# Nanobody edits against the Lachnospiraceae HicA toxin

Target, the HicA toxin of a Lachnospiraceae toxin-antitoxin system: MPKKKDLIEKLFRKPYPRNFTTRELDTLMGKCNCVKFQGGRGSGIGYRHTITGRQVQFDGPHPGNELYRDMVDRIKNFIIEIDEKE

Starting nanobody, numbered sequentially along the chain: QVQLQESGGGLVQAGGSLRLSCVASGRISDNVIMVWFRQAPGKERKFVAAIFGDVTNYAESVKGRFTISRDNAKNTVHLQMNSLKPEDTAVYYCHSMYLELDVSYWGKGTQVTVSS

Predicted starting complex, target first:
């Protein structure tokens, strides 16, 4: 099972990591005290930080195993923002 | 216990430049994400820039104008701020995030004021 620090390093060590998967994202967000939710009425997903109530959401179809560059940027910013409040 | 101390703030005319520094009492390693935040009067503290190793991330409002960098030999992180605007006026805070996100530290802040 990957450790939180290994997932953060993988996500942050390159501007756009090619091999960061949605399964790894789910694992990382769980270790950051976030819960996953299904967005809207579609295939969208989101994560809500249980302590601050902040959330990030992605609408419509998303990549199977890989994150889009825009998703990577938004997730990195989200992780930094929830650490600001903890 | 890590202590962070910002410096380099001040008053500058719009279009000018400032260079902020943040000195850490402990070593800044590849396992620490260093972050600049800013807080304008009456507003929430907002992300500005982050650096992890040699990889940088920026808020959209500062891309192309601000550059974050680090000097590991001096345990220092810098924020080069160019093309400053009045809306950049804020207290700028240095923030350290360990990879576990369970331990983080804040500096005391340095005031940046950009006059029109």

All structures and binding effects here are computed predictions, not measurements.

## E100I

From what the model says, E100I likely leaves binding about the same. In CDR3, Glu100 packs on the target's Lys5 and makes a backbone hydrogen bond to Lys4. Isoleucine only grazes Lys5, and the binder's Leu99 loses that lysine too, so these contacts seem dispensable. The starting design remains the current lead.

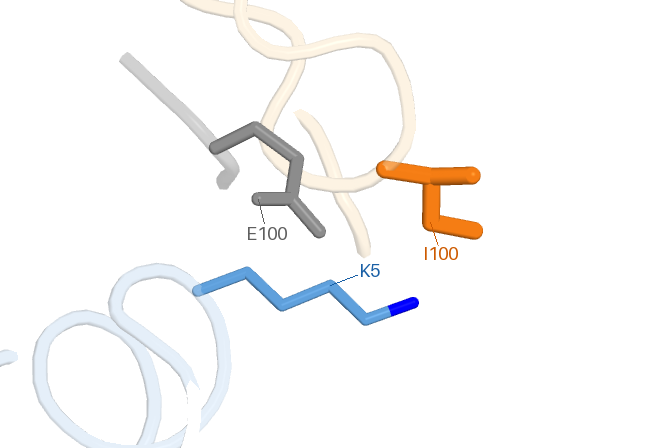
E100I beside Lys5, with the old side chain in gray, the new one in orange and target residues in blue. Throughout, dashed lines are the polar contacts of just the one model drawn; a bond that most other predictions lack is treated as absent in the text.

## V35L, V55W and L99E

Summed up briefly, the prediction for V35L, V55W and L99E is much worse, with no reliable binding pose. In the current lead, Val35 (CDR1) rests on the target's Ile80, Val55 (CDR2) on Arg13, Lys14 and Pro15, and Leu99 (CDR3) on Lys5 and Ile8. Added bulk or the new charge could be responsible, but this candidate cannot separate them.

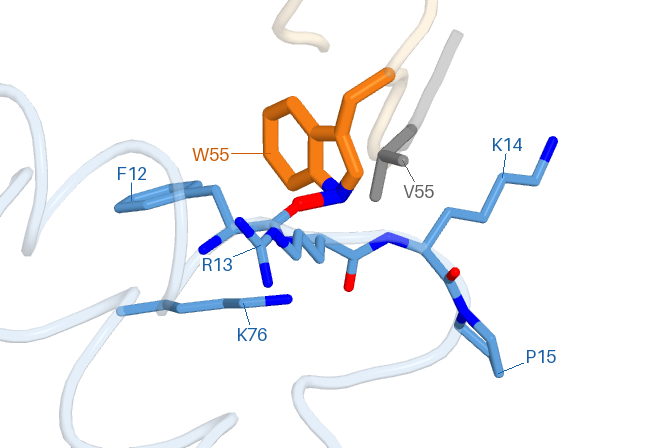
V55W with target residues Phe12, Arg13, Lys14, Pro15 and Lys76.

## I33M

Taken alone, I33M is predicted to bind less tightly than the current lead. Ile33 in CDR1 sits against the target's helical Phe12, while the methionine candidate has no dependable pose. A compact, branched side chain may fit this ring better than a long, flexible one.

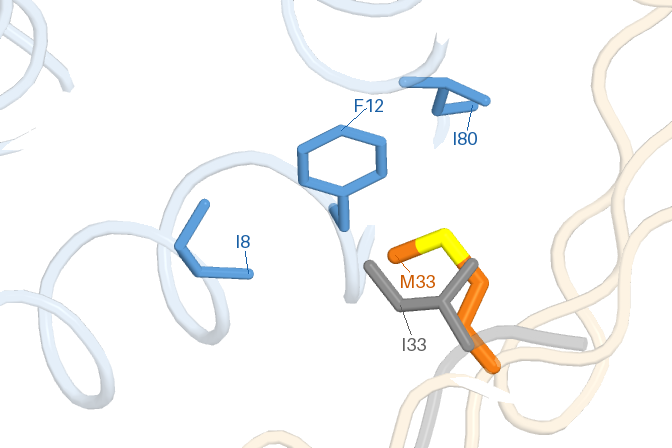
I33M near target residues Ile8, Phe12 and Ile80.

## A50S

The model says A50S likely enhances binding, and it becomes the current lead. Either residue at this CDR2 position only brushes the target's Ile80, so the effect looks indirect. Elsewhere, the binder's Asn57 and Ser104 gain hydrogen bonds to Asn77 and Asp83 respectively, and its Phe37 reaches Glu81, while its Leu99 leaves Lys5.

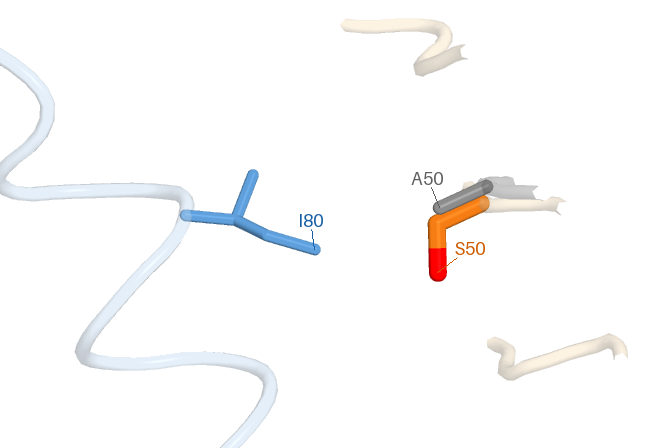
A50S beside the target's Ile80.

## N31H, F52K and L99D

For N31H, F52K and L99D together, the predicted verdict is far worse, and no credible pose emerges. Asn31 in CDR1 hardly meets the target's Glu9, but Phe52 in CDR2 covers Glu9, Phe12 and Arg13, and Leu99 covers Ile8. Charging two hydrophobic contact residues is plausibly costly, though no edit can be singled out.

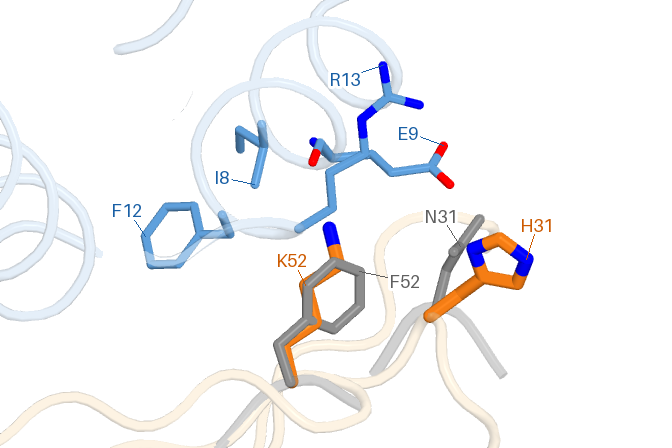
F52K and N31H overlaid on the earlier pose, with target residues Ile8, Glu9, Phe12 and Arg13.

## N57H with Ser50

On its own, N57H is expected to bind far less tightly than the current lead. Asn57 in CDR2 hydrogen-bonds to the target's helical Asn77, and with histidine the model cannot place the binder reliably. The ring can also form hydrogen bonds, but may not fit in these surroundings.

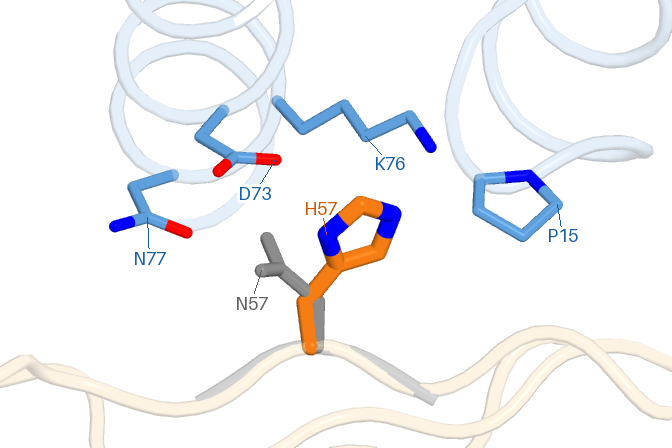
N57H overlaid on the earlier pose, with target residues Pro15, Asp73, Lys76 and Asn77.

## V55W

According to the model, V55W likely diminishes binding sharply and leaves the pose uncertain. Valine lies against the target's Arg13, Lys14 and Pro15, where a helix gives way to a loop. Tryptophan is probably too large here, which could also account for the earlier triple edit containing it.

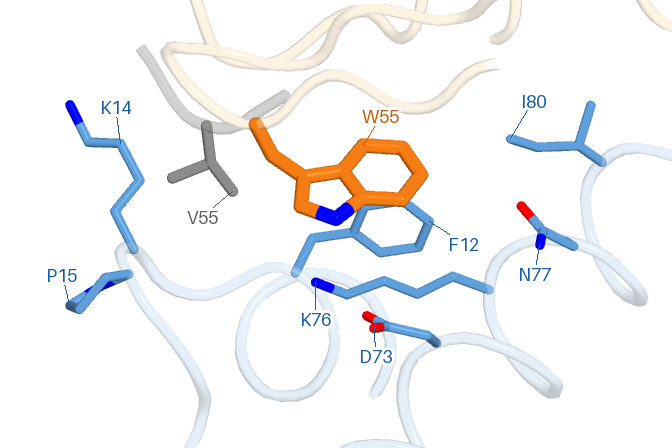
V55W among target residues including Phe12, Lys14, Pro15 and Lys76.

## H95Y

In a word, the prediction for H95Y is better, making it the current lead. His95 in CDR3 hydrogen-bonds to the target's Asp83. Tyrosine keeps that bond, packs on Asp83 and adds bonds to the backbone of Asp83 and Lys85, probably thanks to its longer reach. The binder's Asp30 also gains a backbone hydrogen bond to Arg13, and its Asn57 packs on Lys76.

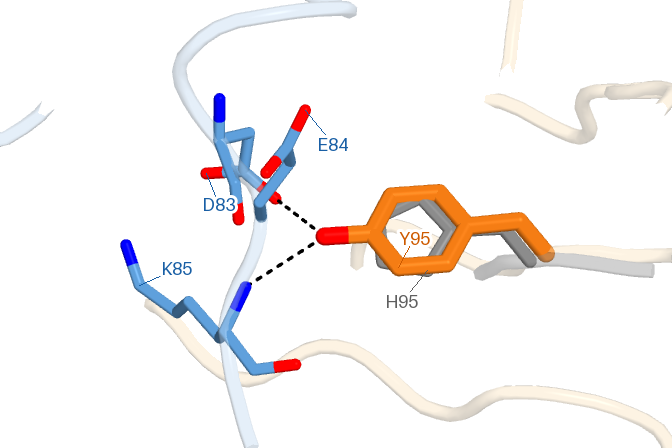
H95Y with target residues Asp83, Glu84 and Lys85.

## F52L

By itself, F52L is predicted to bind much less tightly than the current lead. Phenylalanine spans the target's Glu9, Phe12 and Arg13, whereas leucine reaches only Phe12. The binder's Tyr95 and Ser104 also lose contact with Lys85. A broad, flat ring seems to cover this helix face better.

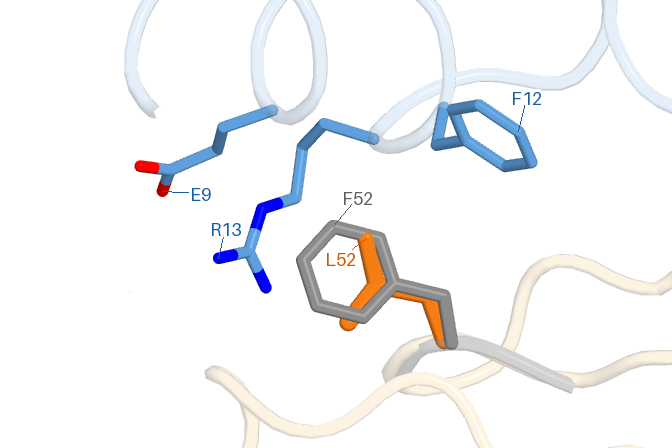
F52L against target residues Glu9, Phe12 and Arg13.

## N57H with Ser50 and Tyr95

The model indicates that N57H likely weakens binding greatly in this background too. Asn57 now packs on the target's Lys76 as well as bonding to Asn77, and the histidine candidate has no trustworthy pose. Tyr95 evidently does not compensate.

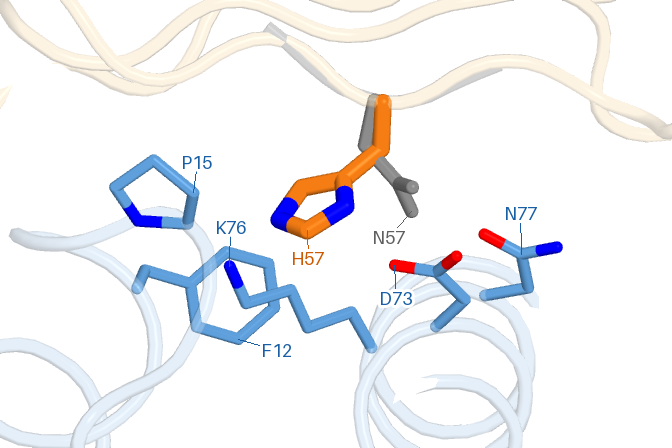
N57H overlaid on the earlier pose, with target residues including Asp73, Lys76 and Asn77.

## G53D

Put briefly, G53D is predicted to be far worse, with no settled pose. Gly53 in CDR2 only skims the target's Arg13. Aspartate might pair with arginine in principle, but the loop may need glycine's small size or backbone freedom.

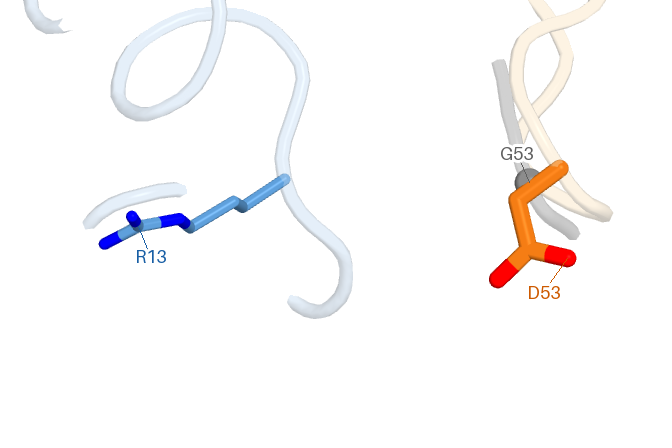
G53D near the target's Arg13.

## T56P

Taken alone, T56P may well bind more tightly in the model, and it becomes the current lead. Neither residue at this CDR2 position touches the target consistently. The binder's Phe37 gains packing on Glu84, while its Asp30, Phe47 and Tyr95 lose backbone hydrogen bonds with Arg13, Glu81 and Lys85 respectively. These contacts do not explain the gain; proline may stiffen the loop.

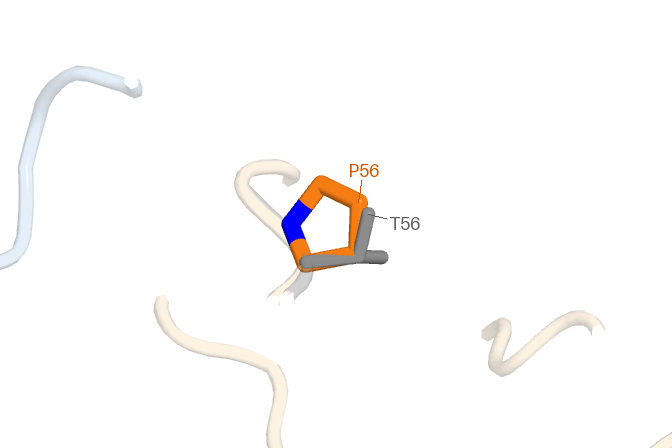
T56P, with no target residue close enough to be drawn.

## F52L with Pro56

From what the model says, F52L again likely diminishes binding severely. Leucine holds the target's Phe12 and Arg13 this time but still misses Glu9, and the binder's Asp30 regains its bond to Arg13 without rescuing the candidate. The ring's full coverage seems to matter.

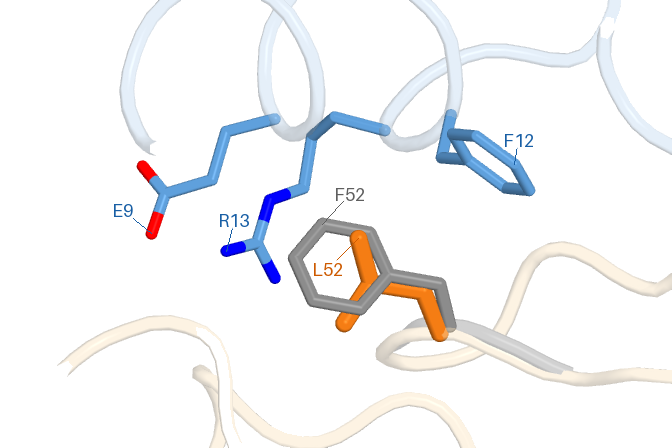
F52L beside target residues Glu9, Phe12 and Arg13.

## Y95F

The short prediction for Y95F is much worse. In the current lead, Tyr95 hydrogen-bonds to the target's Asp83 and to the backbone of Asp83 and Glu84. Phenylalanine keeps the packing on Glu84 but loses all these bonds, which points to the hydroxyl as the key feature.

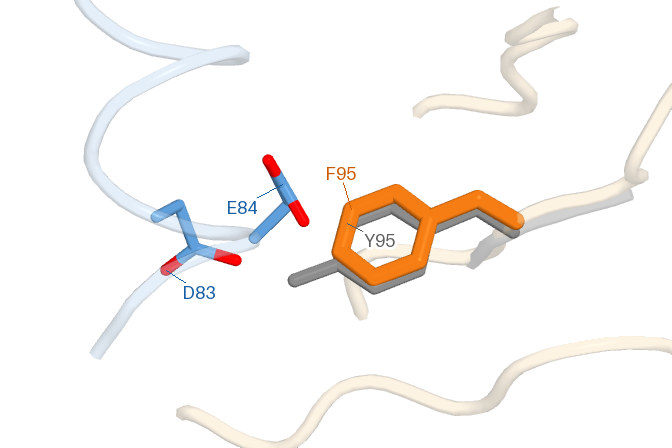
Y95F with target residues Asp83 and Glu84.

## N31S, F52L and N57H

Together, N31S, F52L and N57H are expected to bind far less tightly than the current lead, and no convincing pose forms. Asn31 scarcely contacts the target, but Phe52 covers its Phe12 patch and Asn57 holds its Lys76 and Asn77. F52L and N57H have each been unfavorable alone, so little can be said about Ser31.

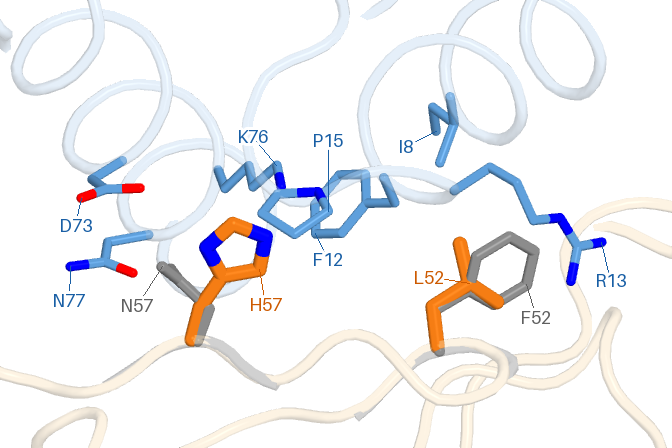
N57H and F52L overlaid on the earlier pose, with target residues including Phe12, Arg13, Lys76 and Asn77.

## N57R

The model suggests N57R likely reduces binding greatly, leaving no reliable pose. Asparagine's short amide bonds to the target's Asn77 and sits against Lys76. Arginine may be too long, and its positive charge may be unwelcome beside that lysine.

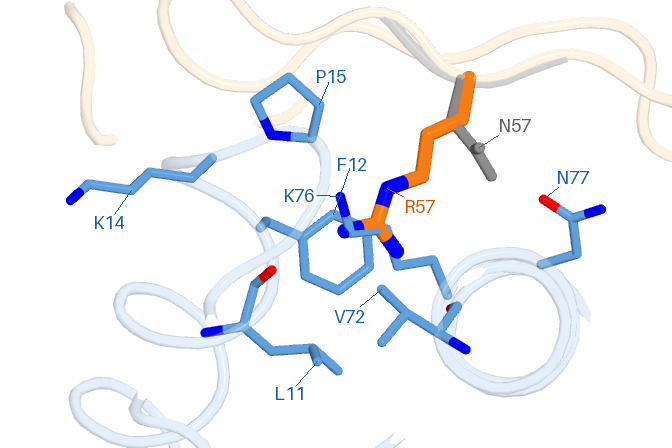
N57R overlaid on the earlier pose, with target residues including Phe12, Lys76 and Asn77.

## S50A, V55S and N57H

In a word, S50A, V55S and N57H together are predicted to be better, and this candidate becomes the current lead. The restored Ala50 still only brushes the target's Ile80. Ser55 keeps Arg13 and Lys14, gives up Pro15 and adds a hydrogen bond to the Phe12 backbone. His57 retains Lys76 and the Asn77 bond while also packing on Asp73. The binder's Phe47 loses its packing on Glu81.

Histidine fared poorly whenever Ser50 and Val55 were present, so changing one or both may let the ring fit. No single edit can take the credit.

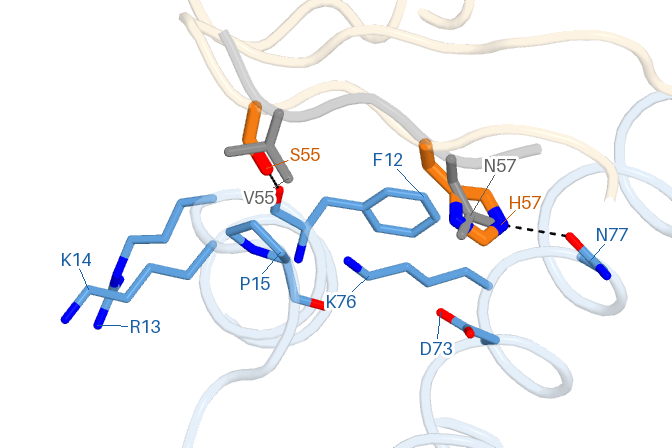
V55S and N57H with target residues including Phe12, Arg13, Lys14, Asp73, Lys76 and Asn77.

## L99W

Taken alone, L99W is predicted to bind less tightly than the current lead. Leucine packs on the target's Ile8, and tryptophan adds Lys5. The binder's Phe47 also regains Glu81, and its Asp102 no longer sits near the like-charged Asp83. These changes look favorable, so the contacts do not explain the loss.

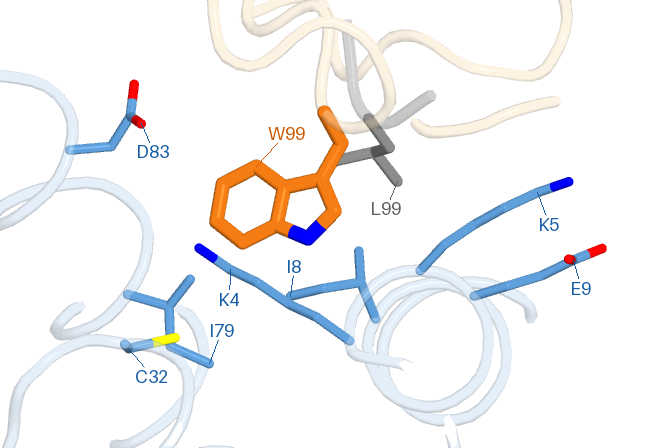
L99W among target residues including Lys4, Lys5, Ile8 and Asp83.

## The resulting design

The best design carries V55S, T56P, N57H and H95Y. It has a confidently modelled interface and is predicted to bind far better than the start.

Final sequence: QVQLQESGGGLVQAGGSLRLSCVASGRISDNVIMVWFRQAPGKERKFVAAIFGDSPHYAESVKGRFTISRDNAKNTVHLQMNSLKPEDTAVYYCYSMYLELDVSYWGKGTQVTVSS

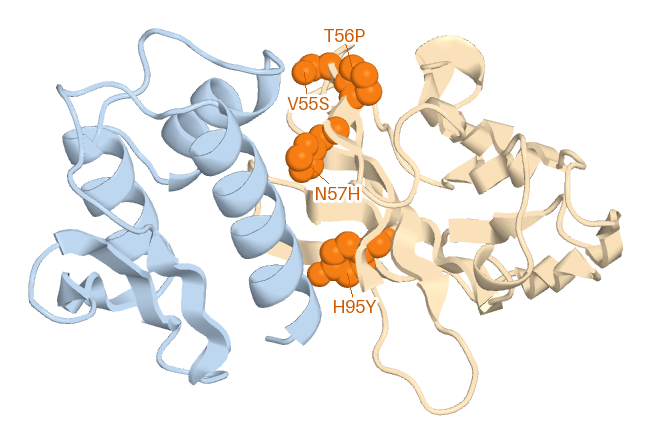
The final complex, with the target in pale blue, the binder in pale orange and side chains that differ from the start as orange spheres.

## What the predictions favor

The predictions favor hydrophobic cover of the target's helices: binder Ile33 and aromatic Phe52 on Phe12, Leu99 on Ile8, and Val35, Phe37, Phe47 and Met97 on Ile80. Around this core, they favor tyrosine at binder position 95, hydrogen-bonding near the target's Asp83. In CDR2 they favor Gly53, a small residue at 55, Pro56 and a hydrogen-bonding partner for the target's Asn77 at 57, either asparagine or, alongside Ala50 and Ser55, histidine.

Salt bridges complete the modelled interface, linking binder Glu44 to Arg54 and Lys85, Arg45 to Glu84, Glu100 to Lys5 and Asp102 to Lys4, although position 100 tolerated isoleucine in the starting design.

The predictions argue against Met33, Leu52, Asp53, Arg57, Phe95 and tryptophan at 55 or 99 in the binder. Charges at 52 or 99 also look risky, though they appear only in combined edits.